# Minibinder edits against a GntR family transcriptional regulator from Bacillota

Target, a GntR family transcriptional regulator from Bacillota (possibly a single domain): MIIKIDSISQIPIYLQLRNEIVRGLGLGLLERGEELPAIRKIADELNINPMTVQKTFNILKAEGFIEIDRRSGARIYRDGNLKDKNFIESLRNQVIEAKARGYSFDDILKVLEEVRDV

Starting minibinder: SEQDEMLATFTVEELIDFIADMEYEDGGEEPEELREDFDSKSPEDQAIIEAALRERAREMVEEYLAAAQ

Structure prediction before any mutation:
Amino acid sequence: MIIKIDSISQIPIYLQLRNEIVRGLGLGLLERGEELPAIRKIADELNINPMTVQKTFNILKAEGFIEIDRRSGARIYRDGNLKDKNFIESLRNQVIEAKARGYSFDDILKVLEEVRDV
Amino acid sequence: SEQDEMLATFTVEELIDFIADMEYEDGGEEPEELREDFDSKSPEDQAIIEAALRERAREMVEEYLAAAQ
Repeated sequence: MIIKIDSISQIPIYLQLRNEIVRGLGLGLLERGEELPAIRKIADELNINPMTVQKTFNILKAEGFIEIDRRSGARIYRDGNLKDKNFIESLRNQVIEAKARGYSFDDILKVLEEVRDV
Repeated sequence: SEQDEMLATFTVEELIDFIADMEYEDGGEEPEELREDFDSKSPEDQAIIEAALRERAREMVEEYLAAAQ
């Protein structure tokens, strides 16, 4: 999986990295139970501060996307699901905003079709 | 510093996770032993140990950044 970080973006690097890992999981580029590289290795590959990588892992762990095994490091969660009432409400609100911006139902459905089988 | 500000936001668990990960290839202490030792201490001793862990993490980052130059 190739991760791209934009150091001049307004989005903090730790949030960009969090988003890239979550995207990789949703796209099937990362699998449940897959081990993530060590913090030092990620920091080396991305040329970023290892504390930024740790902050990313703290957020991912708090959200339930990863588990940290102190002997083997971080891995993608294995059991259950991360369904959350707040996430579904946020998604609903985005669809409502799309309608306010003039997107049709067919426009929204096309977006859903594009991600269905990825 | 920016590093000090970020480290100030880490919990003890996050400090232990960071230190253990950074030391993994160097044969560092087992993180579960660090957690168990910390949990066994009085709140007063826990505060002292937490400060030491935060300083240890800061030093590890400084060494990493110096070597990455």

All structures, and all gains, losses and neutral effects described here, are computed estimates rather than measurements.

## E30D

Binder E30 sits in a loop and only grazes target R71. Against the target, the E30D variant is predicted to perform better than the starting design, and it becomes the working design. The shorter D30 keeps the negative charge and is just as marginally in touch with R71, so the contacts do not explain the gain.

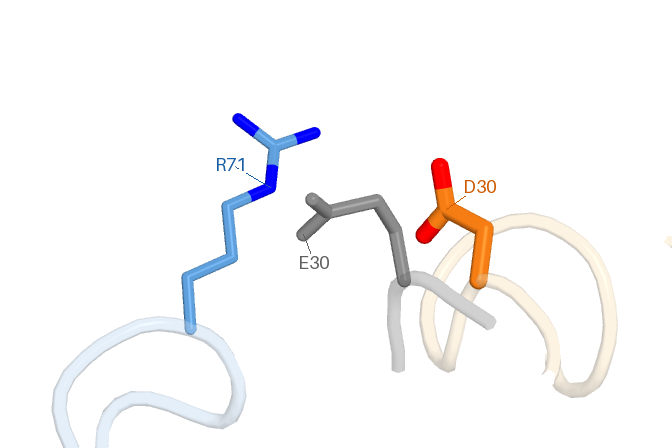
E30D beside target R71, with the old side chain in gray, the new one in orange and target residues in blue. The close-ups each come from a single predicted structure, whose polar contacts are dashed; the text goes by what most predictions agree on, which may be fewer bonds.

## E14K

Binder E14, in helix 2, rests against target N58. In terms of predicted binding, E14K is a large step backward from the working design. The variant cannot be placed on the target with confidence. Charge reversal is a plausible cause, since it brings a lysine to a target helix that already carries K55 and K61.

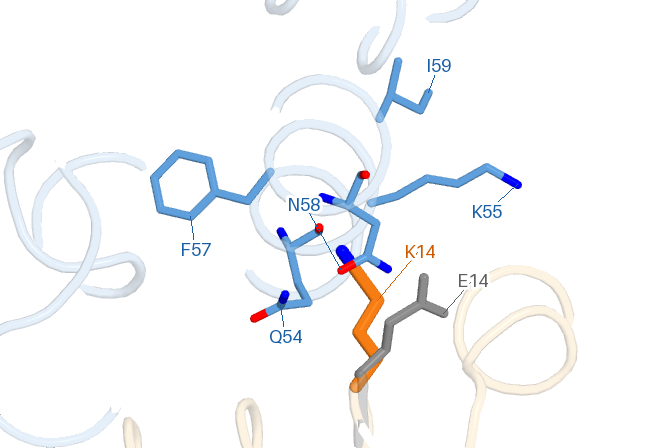
E14K laid onto the earlier design's pose, with target Q54, K55, F57, N58 and I59.

## M22E

Binder M22, in helix 2, lies against target P50 and makes a backbone hydrogen bond with target R40. Given M22E, the model would expect greatly diminished binding. No reliable binding arrangement emerges. Although a glutamate might seem to suit the nearby arginine, a charged group is probably a poor substitute for methionine against the nonpolar proline ring.

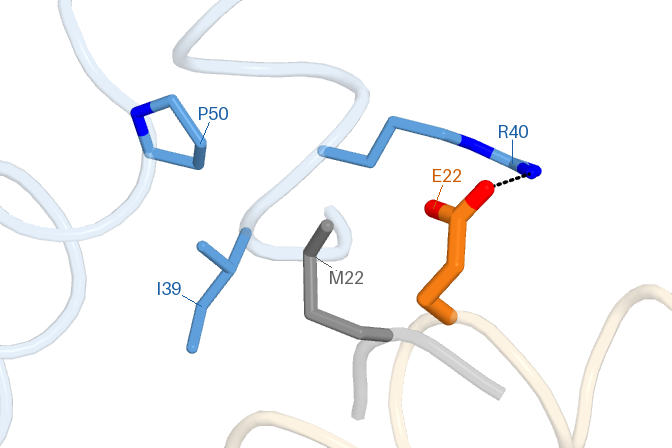
M22E with target I39, R40 and P50.

## F18Y

Binder F18, in helix 2, nestles among target I39, P50, M51 and Q54, with a backbone hydrogen bond to Q54. The F18Y variant is predicted to perform far worse than the working design. Y18 touches the same residues but lacks the hydrogen bond. This largely nonpolar site may have neither the room nor a polar partner for the added hydroxyl.

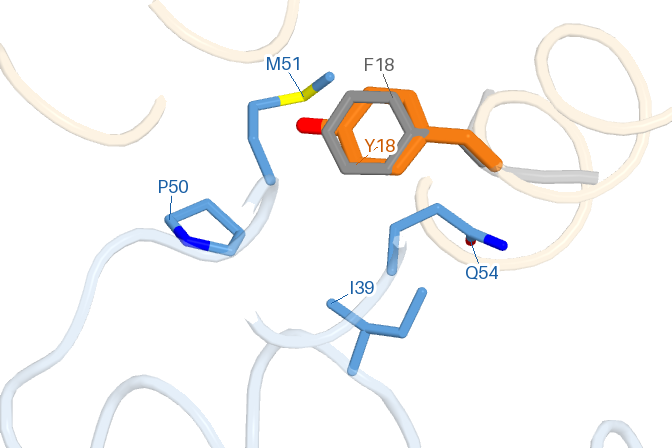
F18Y among target I39, P50, M51 and Q54.

## E13D+A68Q

Binder E13, in helix 2, forms a salt bridge with target K61, while binder A68, in helix 4, has no lasting contact with the target. In terms of predicted binding, E13D+A68Q is an improvement, and both edits enter the working design.

D13 pairs with target R70 instead of K61, through a salt bridge and a backbone hydrogen bond. Q68 reaches target D44 with a hydrogen bond that an alanine side chain cannot make. Either change could account for the gain, and neither is tested alone.

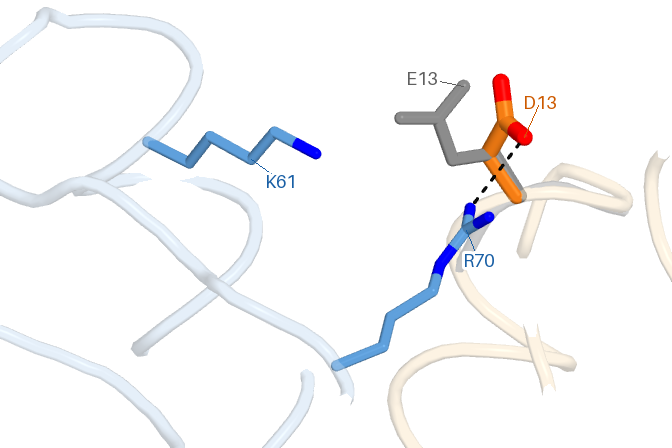
E13D with target K61 and R70.

## Y64W

Binder Y64, in helix 4, leans on target R40 and P50 and hydrogen-bonds to target D44, including its backbone. Given Y64W, the model would expect diminished binding.

W64 contacts target A43, I48, N49 and P50 and retains a hydrogen bond to D44, but gives up R40 and the D44 backbone. Elsewhere, binder F10 leaves target M51 and K55, and binder D17 loses its salt bridge to target K61. The bulkier ring may shift the binder enough to loosen distant contacts.

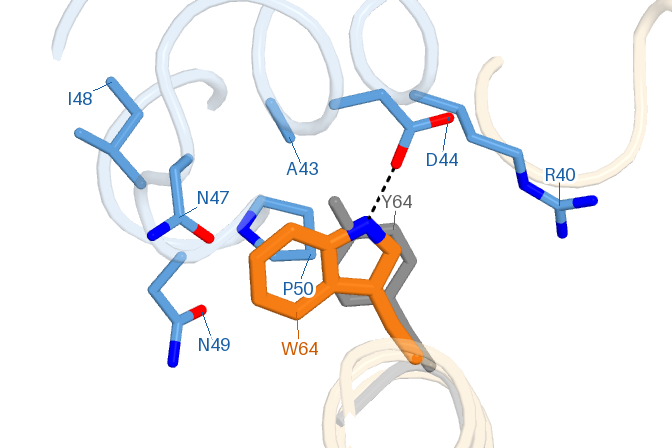
Y64W with target R40, A43, D44, N47, I48, N49 and P50.

## F10D

Binder F10, in the loop before helix 2, covers target M51, Q54 and K55. Against the target, the F10D variant is predicted to perform far worse than the working design.

D10 merely brushes target M51, Q54 and N58, and forms no salt bridge with K55. Binder Q3 comes away from M51 and binder F18 loses its hydrogen bond to Q54, although binder E14 and M22 pick up contacts. A small, charged side chain probably cannot replace the broad nonpolar face of the ring.

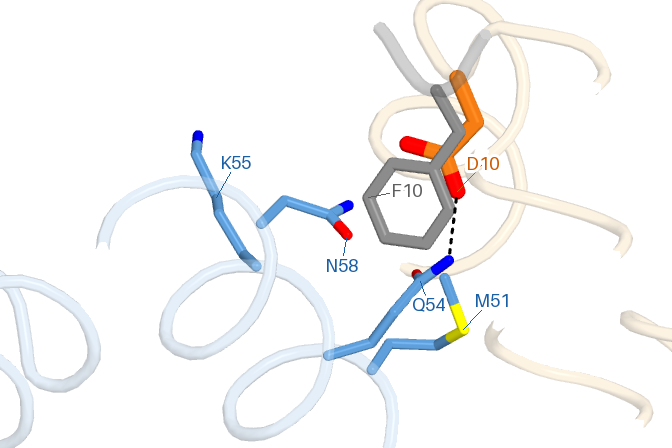
F10D with target M51, Q54, K55 and N58.

## F10L

This design puts leucine in place of the same binder ring, which spans target M51, Q54 and K55. In terms of predicted binding, F10L is a major step backward.

L10 holds only M51. Binder Q3 loses M51, and binder D13 and I16 lose their salt bridge and packing, respectively, with target R70. New contacts from binder E32 and Y64 do not compensate. Taken with F10D, this suggests that the position needs the size and flat shape of phenylalanine as well as its nonpolar character.

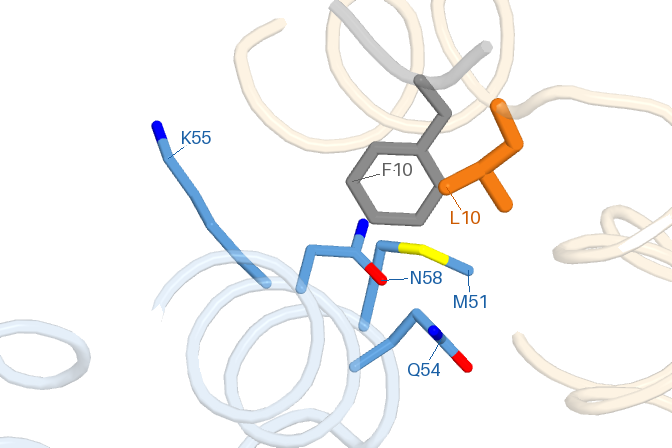
F10L with target M51, Q54, K55 and N58.

## D17W

Binder D17, in helix 2, forms salt bridges with target K61 and R70. Given D17W, the model would expect essentially unaltered binding, and the working design keeps D17.

W17 trades the salt bridges for broad packing against target I39, Q54, F57, I68, R70, G73 and A74, with mixed gains and losses elsewhere. The newly covered surface appears to offset the lost charge pairing, so two very different chemistries can serve here.

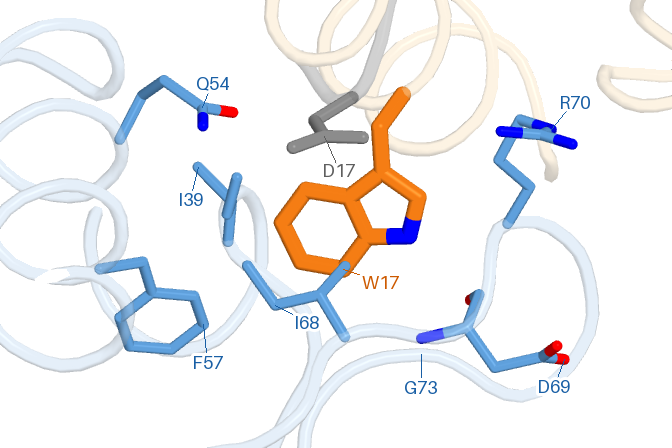
D17W with target I39, Q54, F57, I68, D69, R70 and G73.

## A20Q

Binder A20, in helix 2, makes only glancing contact with target R70. The A20Q variant is predicted to perform worse than the working design. Q20 engages R70 no more closely, while binder I16 and D17 both lose their hold on it. Binder E14 gains a hydrogen bond to target N58. The longer side chain may crowd the arginine away from its other partners.

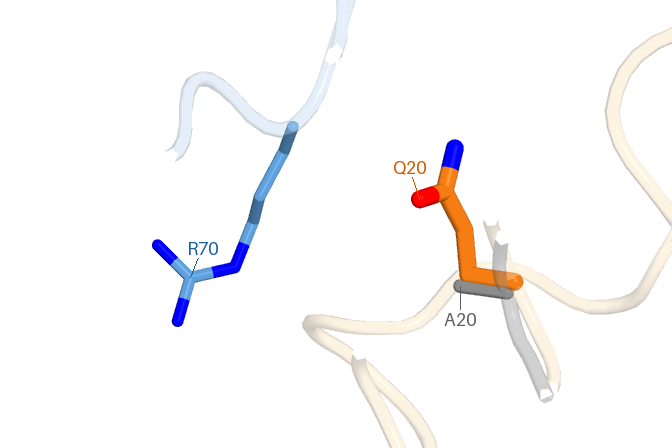
A20Q beside target R70.

## Y24R

Binder Y24, in helix 2, scarcely reaches target R71. In terms of predicted binding, Y24R is an improvement, and it joins the working design.

R24 lies against target A38 and S72 and hydrogen-bonds to the S72 backbone. Binder E14 also gains a hydrogen bond to target N58. Long, flexible and able to donate hydrogen bonds, arginine probably reaches a surface that the stiffer tyrosine misses.

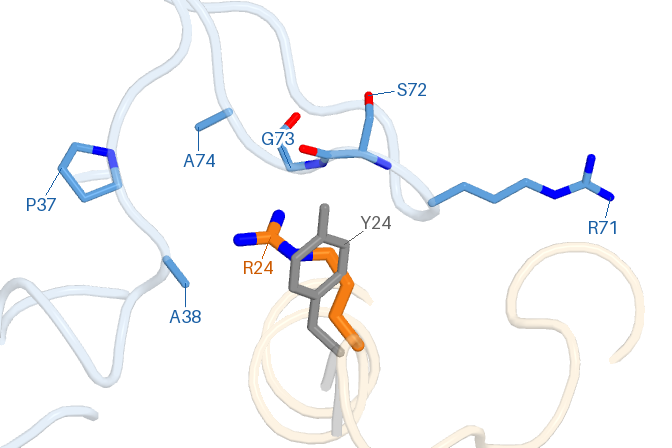
Y24R with target P37, A38, R71, S72, G73 and A74.

## D21M

Binder D21, in helix 2, rests on target I39 and hydrogen-bonds to its backbone. Given D21M, the model would expect sharply diminished binding.

M21 touches target I39, F57 and G73 but drops the hydrogen bond. Binder E14 and F18 lose their hydrogen bonds to target N58 and Q54, and binder R24 leaves target A38 while gaining a salt bridge with target E35. The aspartate likely satisfies an exposed backbone NH and helps fix helix 2 in place, a role that extra nonpolar contact cannot fill.

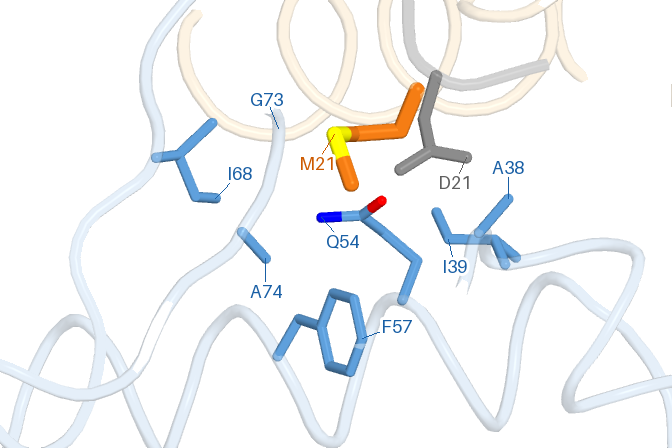
D21M with target A38, I39, Q54, F57, I68, G73 and A74.

## D26N

Binder D26, in helix 2, forms a salt bridge with target R40. The D26N variant is predicted to perform on par with the working design and is not carried forward.

The neutral N26 only skims R40. Binder M22 also loses packing on R40, and binder R24 loses its contact with target A38 and its hydrogen bond to target S72. These interactions seem to contribute little, perhaps because the salt bridge, for one, is exposed to water.

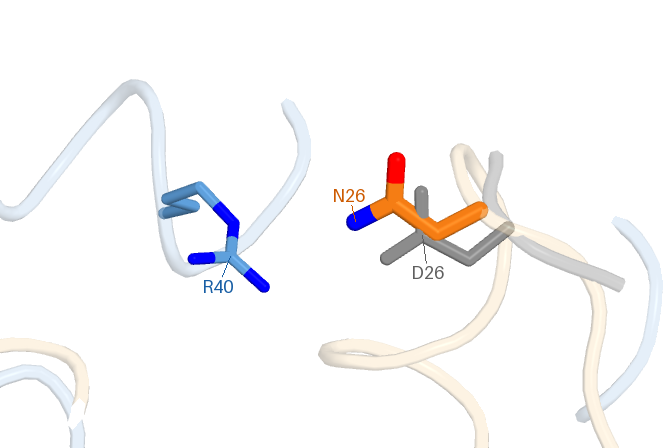
D26N beside target R40.

## F38Y

Binder F38, in helix 3, makes no persistent contact with the target. In terms of predicted binding, F38Y is an improvement, and the working design adopts it.

Y38 likewise stays clear of the target, and binder R24 loses its contact with target A38 and its hydrogen bond to the target S72 backbone. The contacts do not account for the gain, which might instead arise within the binder's own fold.

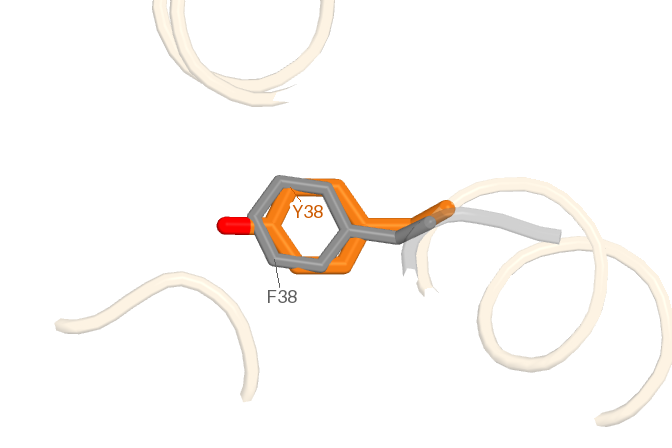
F38Y, with no target residue near enough to be drawn.

## E14D

In the working design, binder E14 both touches and hydrogen-bonds to target N58. Given E14D, the model would expect greatly diminished binding.

D14 makes only faint contact with target Q54 and N58. Binder Q3, F10 and D13 lose contacts with target M51, K55 and R70, respectively, while binder P31 gains one with target R71. Aspartate keeps the charge but is one methylene shorter. Together with E14K, this suggests that the site needs both the reach of glutamate and its acidic tip.

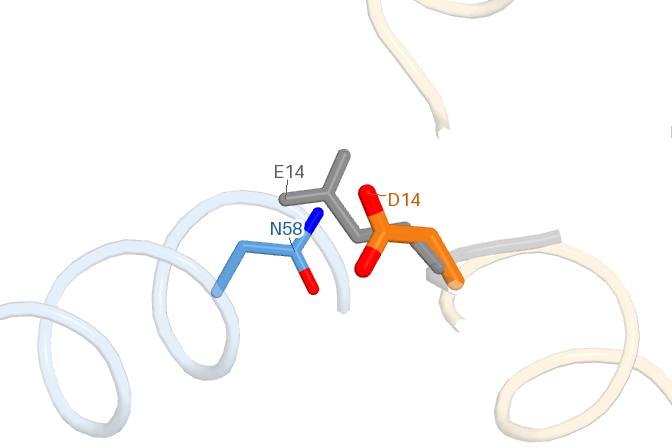
E14D beside target N58.

## F18V

This design places valine at binder F18, whose ring sits among target I39, P50, M51 and Q54. Against the target, the F18V variant is predicted to perform far worse than the working design.

V18 retains M51 and Q54 but loses I39, P50 and the hydrogen bond to Q54. Binder M22 also leaves P50, which binder V61 and L65 now touch, and binder Y64 shifts a hydrogen bond from the backbone of target D44 to that of target R40. Valine probably underfills the site and, being branched near the backbone, suits a helix less well. With F18Y, this points to a close fit for phenylalanine.

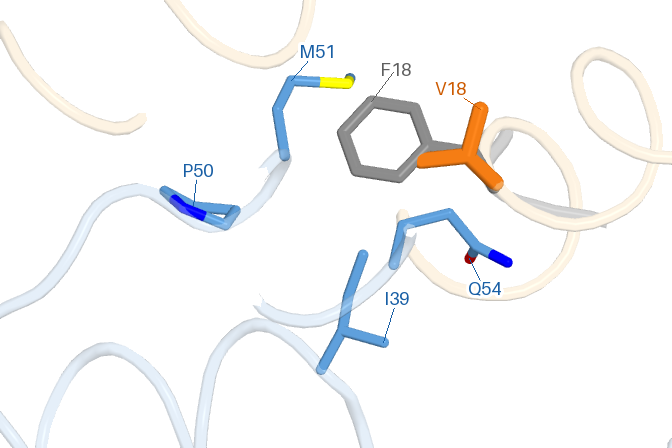
F18V among target I39, P50, M51 and Q54.

## R24Y

Binder R24 now lies against target R71 and S72, and this design restores the original tyrosine. In terms of predicted binding, R24Y is a large step backward, so R24 stays.

Y24 has no stable contact with the target, and binder M22 comes off target I39. The result agrees with Y24R and suggests that arginine's advantage lies in reaching the surface around target S72, even without the hydrogen bond seen earlier.

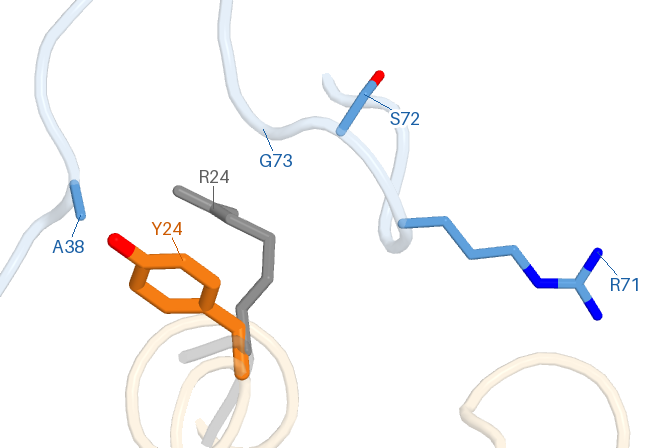
R24Y with target A38, R71, S72 and G73.

## Final design and what the target favors

The best design carries E13D+Y24R+E30D+F38Y+A68Q. It is predicted to bind far better than the starting design, with a confidently modelled interface.

Final sequence: SEQDEMLATFTVDELIDFIADMEREDGGEDPEELREDYDSKSPEDQAIIEAALRERAREMVEEYLAAQQ

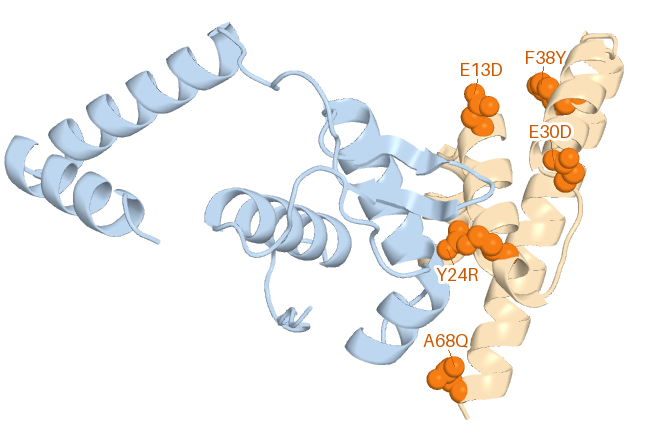
The final complex, with the target in pale blue, the binder in pale orange and side chains that differ from the start as orange spheres.

The predictions favor a closely fitted nonpolar core on target I39, P50, M51, Q54 and K55, supplied by binder F10, F18 and M22. Binder Q3, M6, L7 and V61 also surround target M51, though they are not varied. Polar anchors flank this core: binder E14 on target N58, binder D21 on the target I39 backbone, and binder Y64 on target D44.

Around target R70, R71 and S72, the predictions favor short acidic side chains at binder positions 13 and 30, a small residue at 20 and arginine at 24. In the final complex, binder D13 and D30 form salt bridges with target R70 and R71, respectively. The benefit of D13 cannot be separated from that of binder Q68, and the benefit of binder Y38 remains unexplained. Binder position 17 accepts aspartate or tryptophan, and position 26 aspartate or asparagine.

The predictions disfavor charge at binder positions 10 and 22, smaller side chains at 10 and 18, and added bulk at 18, 20 and 64. They also disfavor shortening binder E14, reversing its charge, or exchanging the hydrogen bond of binder D21 for nonpolar packing.